User: The target is a DUF2591 domain-containing protein.

Target sequence: MSETVEVKIWDLEGAALNWAVAMAEGEEVIVHDIGQYRYDVRGGIHCCKYGCTFGPRSITEEVERYEPSDSWAQGGPLIEKHRFEFEWIGSDWHGEPLRFFTACGCDMPADAASAGPTHLIAACRAIVRAKLGETINVPAELIK

Starting minibinder: SEMERIKRILAKIAETGKIPDDDMAYLLENTNSSLFALFYRDLKRAKNQEEREKAVEKFLKRIQ

Here is the predicted structure of the unmutated complex.
Amino acid sequence: MSETVEVKIWDLEGAALNWAVAMAEGEEVIVHDIGQYRYDVRGGIHCCKYGCTFGPRSITEEVERYEPSDSWAQGGPLIEKHRFEFEWIGSDWHGEPLRFFTACGCDMPADAASAGPTHLIAACRAIVRAKLGETINVPAELIK
Amino acid sequence: SEMERIKRILAKIAETGKIPDDDMAYLLENTNSSLFALFYRDLKRAKNQEEREKAVEKFLKRIQ
């Protein structure tokens, strides 16, 4: 059994958030080090899926990152599936603008609303919050 | 302490419904931005002091 770390939803990001979305959505995923493939500029340990065909370059293994919080191609369908509503919490504030989105899907309770610096991060956090709660245990190797 | 100052700022916000510029800057620099965004959304939707107090209470629980 791999070691896990308890993380609050509002701290979830990157691979840990992607893994949590897979758990909430029922996607079959593995934790995989993709740094061994030359076509992928973002090497390291990621949440991954089997069953994809070739990308821009041919490889013999059909493994790709599951990254709905970073990829509109993967996250957009989730936004549509859950019929997300967003509110941009930008500001005419003096100094640096606050650029955060709040997100809530129409198929989840209002208290699952979550926030993040991008639409994808906010939506993914809301999905996880709605299905799994405010804290989640994630594989330790996905933290960093 | 930071938490005492945050609590004083939040009490004023609940009471007045307003956030002075200095207090806004302090909260933006000293709390989790995603949690603050949710709090700010709750404040904008609050209709009275009781609802502002509930928003403050939820925010405080989360940042501790």

Both the structures and the effects of each mutation are computed, not measured.

What happens on changing the binder's arginine 62 to glutamine?

Model: Predicted binding is essentially unchanged, so the starting design stays. Arg62 rests against the target's Trp10 and forms a salt bridge with Glu134, but lies near the positive Arg129. Gln62 only grazes all three, so lost attraction may offset relieved repulsion.

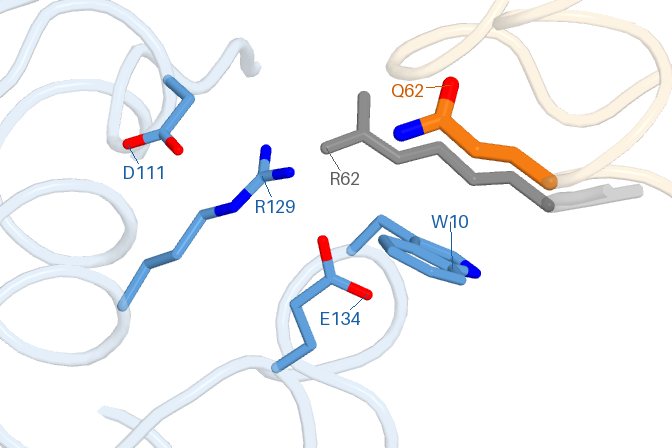
Arginine 62 to glutamine, with the old side chain gray, the new one orange, and target Trp10, Arg129 and Glu134 blue. Throughout, dashed lines are the polar contacts of just the one model drawn; the discussion ignores those that don't recur across predictions.

User: What about serine 33 to lysine?

Model: It ranks better and becomes the best design so far. Both side chains, on the binder's third helix, contact target Phe100. Lysine's longer hydrocarbon stem may cover the ring better, though no new contact explains the gain.

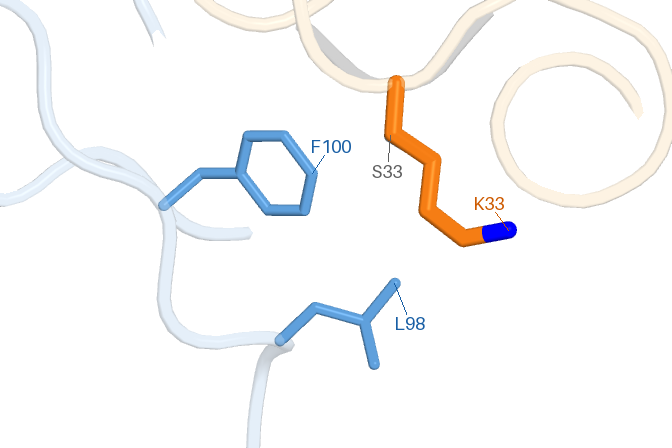
Serine 33 to lysine, beside target Leu98 and Phe100.

User: How about aspartate 21 to leucine, serine 34 to aspartate, lysine 44 to arginine and arginine 45 to asparagine together?

Model: The set underperforms in silico and is dropped. Leu21 reaches target His94, and Asp34 turns a hydrogen bond with target Arg125 into a salt bridge. Position 44 keeps its salt bridge to target Glu87, but position 45 loses its own. That loss, or the cost of partly burying Asp34, could be responsible.

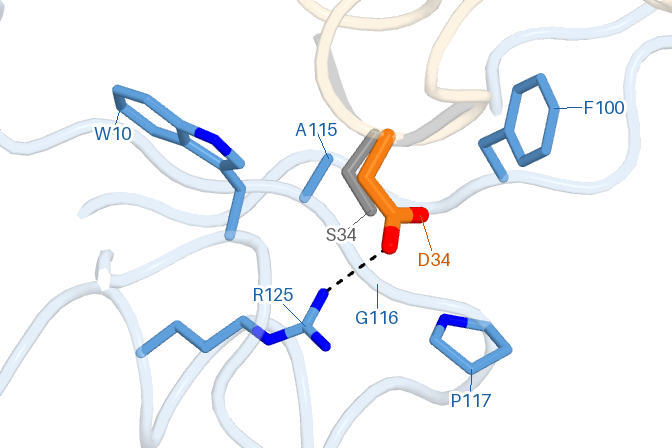
Serine 34 to aspartate, near target Ala115, Gly116 and Arg125.

User: And serine 34 to alanine alone?

Model: Predicted binding is improved, and Ala34 is kept. It gives up serine's hydrogen bond to target Arg125, stays against target Ala115 and adds contact with target Phe100. A small nonpolar group seems to suit this spot better than a hydroxyl.

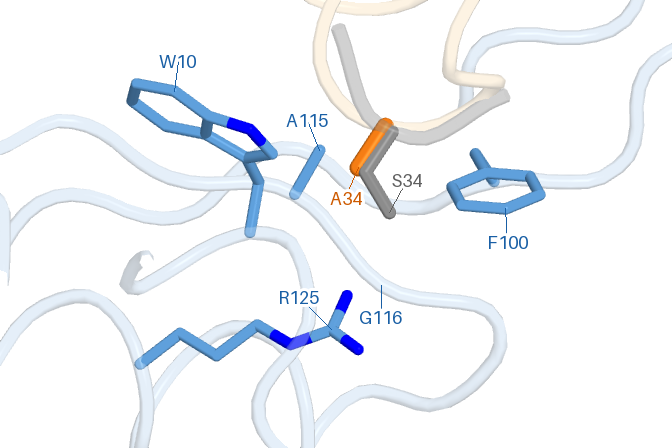
Serine 34 to alanine, with target Phe100, Ala115 and Arg125.

User: What comes of leucine 38 to methionine, tyrosine 40 to isoleucine and arginine 62 to aspartate?

Model: This round outperforms the best design so far in silico, and all three carry forward. Met38 keeps leucine's contacts with target Thr102, Ala113, Ser114 and Ala115, while Ile40, like tyrosine, lies against target Ile89. Asp62 removes the repulsion with target Arg129, but now faces a like charge in target Glu134, formerly a salt bridge partner. No single mutation can take the credit.

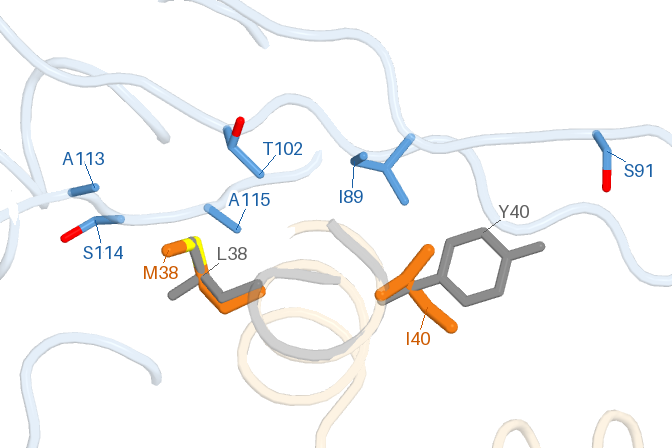
Leucine 38 to methionine and tyrosine 40 to isoleucine, near target Ile89, Thr102 and Ala115.

User: What does methionine 38 to aspartate do?

Model: It is predicted to be severely damaging, so Met38 stays. The binder can no longer be placed reliably on the target. Methionine covers the target patch from Ala113 to Ala115, plus Thr102, where a short, charged side chain would probably shed water without compensation.

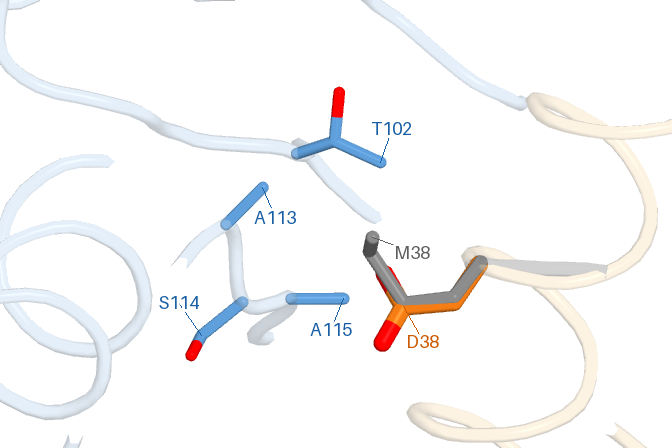
Methionine 38 to aspartate, laid onto the earlier design's pose beside target Thr102, Ala113, Ser114 and Ala115.

User: And methionine 38 to histidine?

Model: This also ranks far worse and is discarded. No dependable binding arrangement emerges. Histidine is usually neutral, so charge may not be the only problem: a rigid, polar ring seems a poor substitute for a flexible, nonpolar chain here.

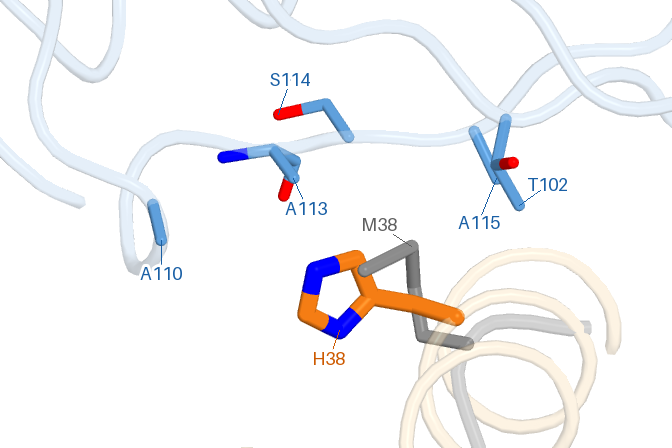
Methionine 38 to histidine, with target Thr102, Ala113 and Ala115.

User: What about alanine 25 to tyrosine, alanine 34 to leucine, methionine 38 to glutamate and isoleucine 40 to alanine?

Model: Predicted binding is greatly reduced, and none is kept. The complex is too uncertain for new contacts to be read. Charge at binder position 38 is a suspect, given the aspartate result, but Leu34 could also crowd target Phe100, and Ala40 offers less surface to target Ile89. Binder Ala25 has no consistent contact to lose.

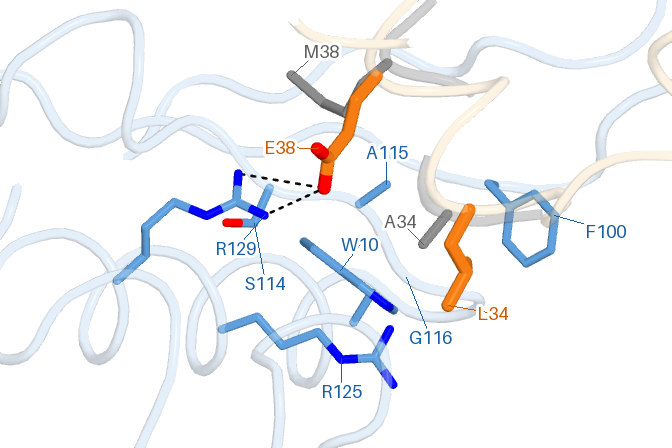
Alanine 34 to leucine and methionine 38 to glutamate, near target Phe100, Ser114 and Ala115.

User: How does lysine 33 to methionine fare?

Model: It ranks worse, so Lys33 remains. Methionine still meets target Phe100, while binder Asp62 loses touch with target Trp10. The contacts don't clearly explain the preference for lysine.

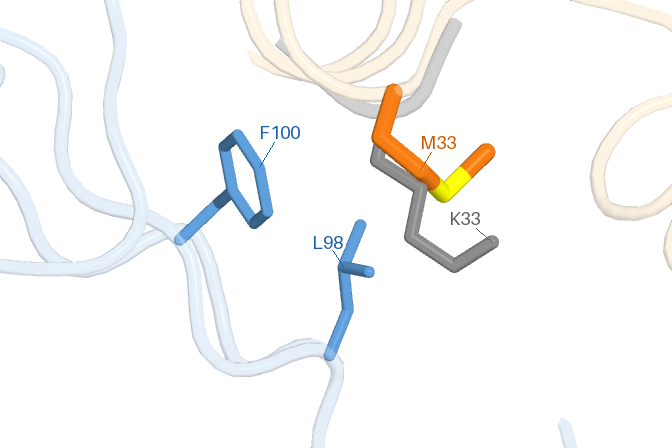
Lysine 33 to methionine, beside target Leu98 and Phe100.

User: Suppose a round combines methionine 24 to glutamate, phenylalanine 36 to tyrosine, methionine 38 to leucine and lysine 61 to arginine?

Model: The combination is predicted to be advantageous and becomes the best design so far. Where Met24, on the second helix, touches only target Trp93, Glu24 hydrogen-bonds to the target loop's backbone at Trp93 and His94 and to the His94 side chain, despite the loop's negative Asp92 nearby. The backbone of binder Ile19 also bonds to His94. Leu38 covers the same patch as methionine, Tyr36 only brushes target Asp92 and Leu98, and Arg61 stays off the interface. The new hydrogen bonds plausibly help, though this round doesn't isolate them.

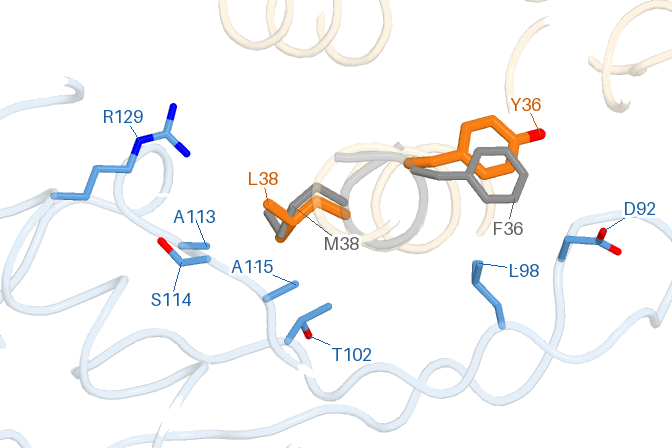
Methionine 38 to leucine and phenylalanine 36 to tyrosine, with target Asp92, Leu98, Thr102 and Ala115.

User: What about lysine 33 to glycine, alanine 34 to glutamine and leucine 38 to phenylalanine?

Model: They underperform badly in silico and are dropped. The binder's placement becomes uncertain. Glycine removes the side chain lying on target Leu98 and Phe100 and may loosen the helix, while the two bulkier residues may not fit beside target Ala115.

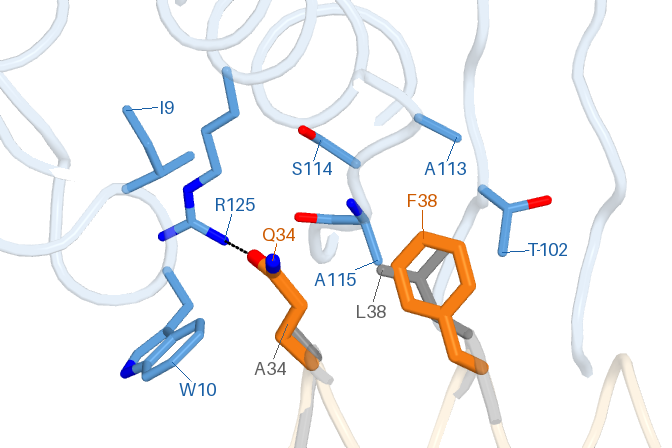
Leucine 38 to phenylalanine and alanine 34 to glutamine, near target Trp10, Thr102 and Ala115.

User: And isoleucine 40 to aspartate, arginine 61 to threonine and aspartate 62 to asparagine?

Model: Predicted binding is reduced, so the best design so far stands. In that design Asp62 forms a salt bridge with target Arg129, which Asn62 exchanges for a hydrogen bond. Asp40 hydrogen-bonds to target Trp93 but puts a charge against the target's nonpolar Ile89. Either change could be costly. Binder position 61 still has no lasting contact.

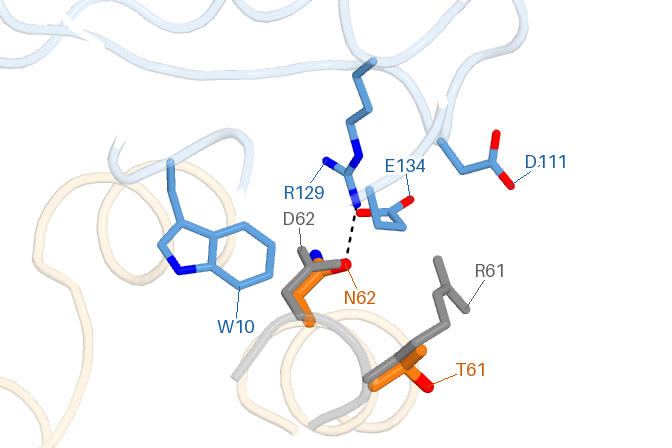
Aspartate 62 to asparagine and arginine 61 to threonine, with target Trp10, Arg129 and Glu134.

User: What follows from glutamate 24 to glutamine, isoleucine 40 to tyrosine, arginine 61 to lysine and aspartate 62 to glutamine?

Model: This variant ranks far worse and is set aside. Gln24 bonds to target Asp92 but loses the hydrogen bonds to Trp93 and His94, and Gln62 lacks the salt bridge to target Arg129. The larger Tyr40 also reaches Asp92, while binder Ala37 leaves target Ile89 and Leu98. These losses may add up.

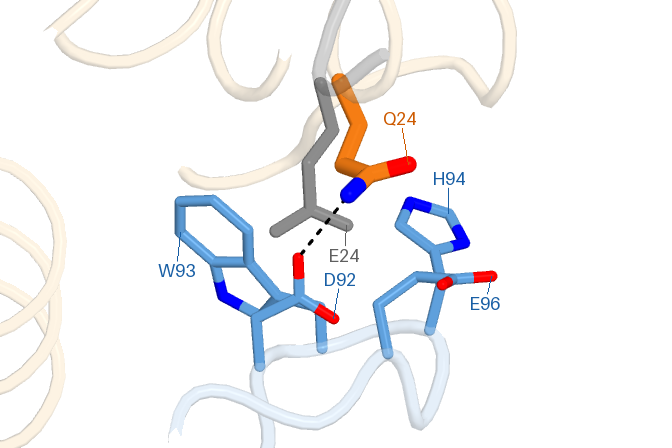
Glutamate 24 to glutamine, beside target Asp92, Trp93 and His94.

User: How about tyrosine 36 to leucine alone?

Model: It is predicted to be damaging, so Tyr36 stays. Neither side chain makes much target contact, yet with leucine, binder Ile19 and Asp21 lose contacts with the target's Trp93–His94 loop. Tyrosine may help indirectly, by positioning that part of the binder.

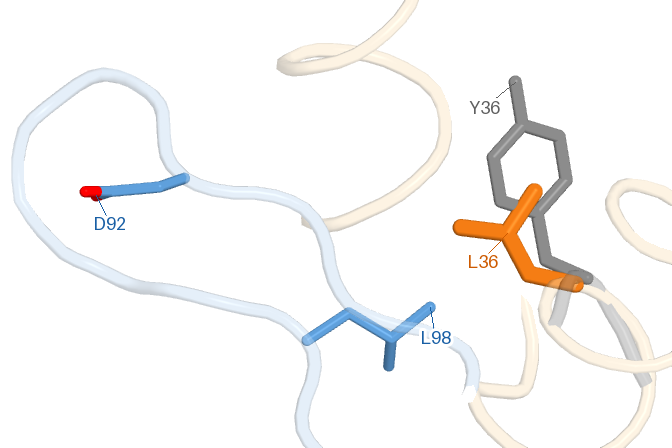
Tyrosine 36 to leucine, near target Asp92 and Leu98.

User: What does arginine 41 to tyrosine do?

Model: It underperforms in silico and is not kept. Arg41 spans target Glu87, Ile89 and Thr102. Tyrosine misses Thr102, and binder Ile40 comes away from Ile89. A flexible, positive side chain probably suits the acidic Glu87 better.

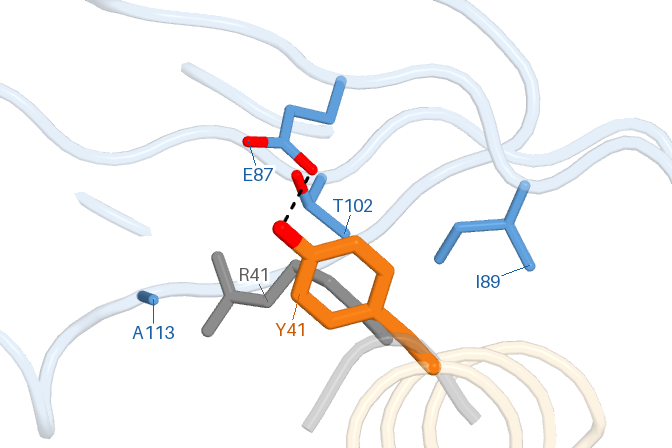
Arginine 41 to tyrosine, with target Glu87, Ile89 and Thr102.

User: And tyrosine 36 to isoleucine?

Model: Predicted binding is sharply reduced, and tyrosine is retained. Ile36 gains contact with target Trp93, but binder Glu24 loses its bond to the target's His94 backbone, and binder Ala37 and Arg41 part from target Leu98 and Ile89, respectively. Isoleucine branches close to the backbone, which may shift how the helix sits.

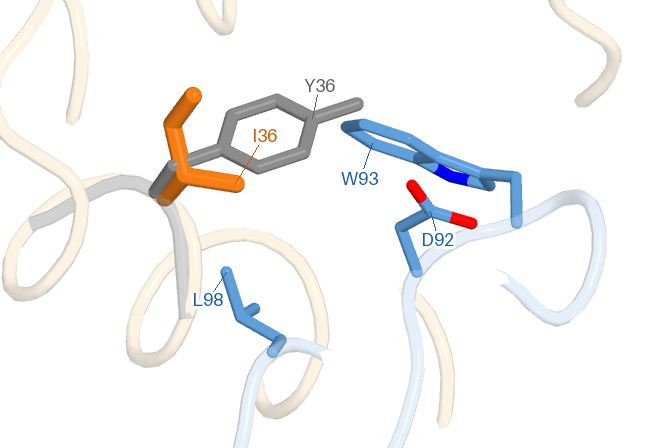
Tyrosine 36 to isoleucine, beside target Asp92, Trp93 and Leu98.

User: What about isoleucine 19 to tyrosine, glutamate 24 to histidine and lysine 58 to tryptophan?

Model: The trio ranks worse and is dropped. Tyr19 still meets target Trp93 but loses its backbone bond to target His94. His24 bonds to the His94 side chain, without glutamate's hold on the loop backbone. Trp58 adds target Ala110 to lysine's contact with target Asp111, apparently too little to compensate.

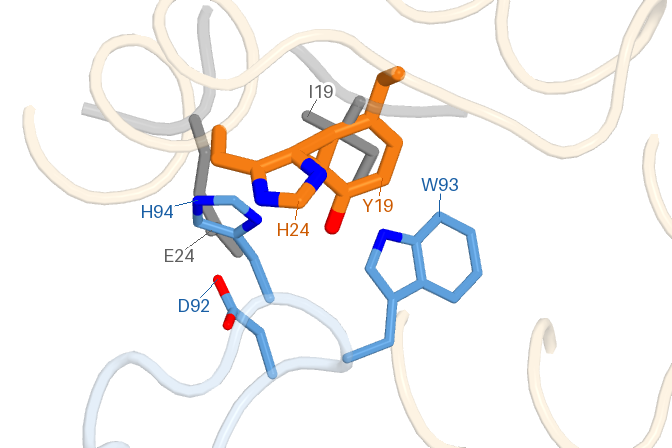
Glutamate 24 to histidine and isoleucine 19 to tyrosine, near target Asp92, Trp93 and His94.

User: Which design is best overall?

Model: The one from the round that introduces Glu24. It ranks far better than the start and has a confidently predicted interface. It carries Glu24, Lys33, Ala34, Tyr36, Ile40, Arg61 and Asp62, with the original Leu38 restored.

Final sequence: SEMERIKRILAKIAETGKIPDDDEAYLLENTNKALYALFIRDLKRAKNQEEREKAVEKFLRDIQ

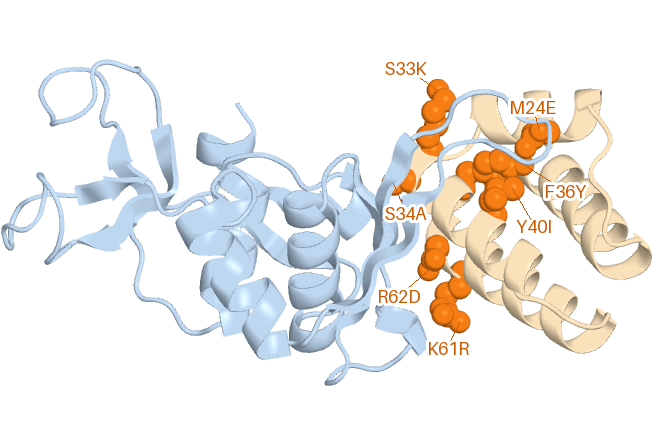
The final complex, with the target pale blue, the binder pale orange and side chains that differ from the start as orange spheres.

User: What does this target want from a binder?

Model: The predictions favor a closely fitting nonpolar face on the binder's third helix: small Ala34 and Ala37 against target Phe100, Leu35 on target Trp10, leucine or methionine at 38 by target Thr102 and Ala115, and Ile40 on target Ile89. Lysine is preferred at 33, and tyrosine at 36 despite its slight contact.

Around that face, they favor designs with Glu24 accepting hydrogen bonds from the target's Trp93–His94 loop, Arg41 and Arg45 beside target Glu87, and Asp62 paired with target Arg129. Support for binder positions 24, 40, 45 and 62 comes from combined mutations, and for 35 and 37 from modelled contacts alone.

They disfavor aspartate or histidine at 38, leucine and especially isoleucine at 36, methionine at 33 and tyrosine at 41. Larger residues at 34 and replacements for Glu24 also look risky, though neither is tested alone.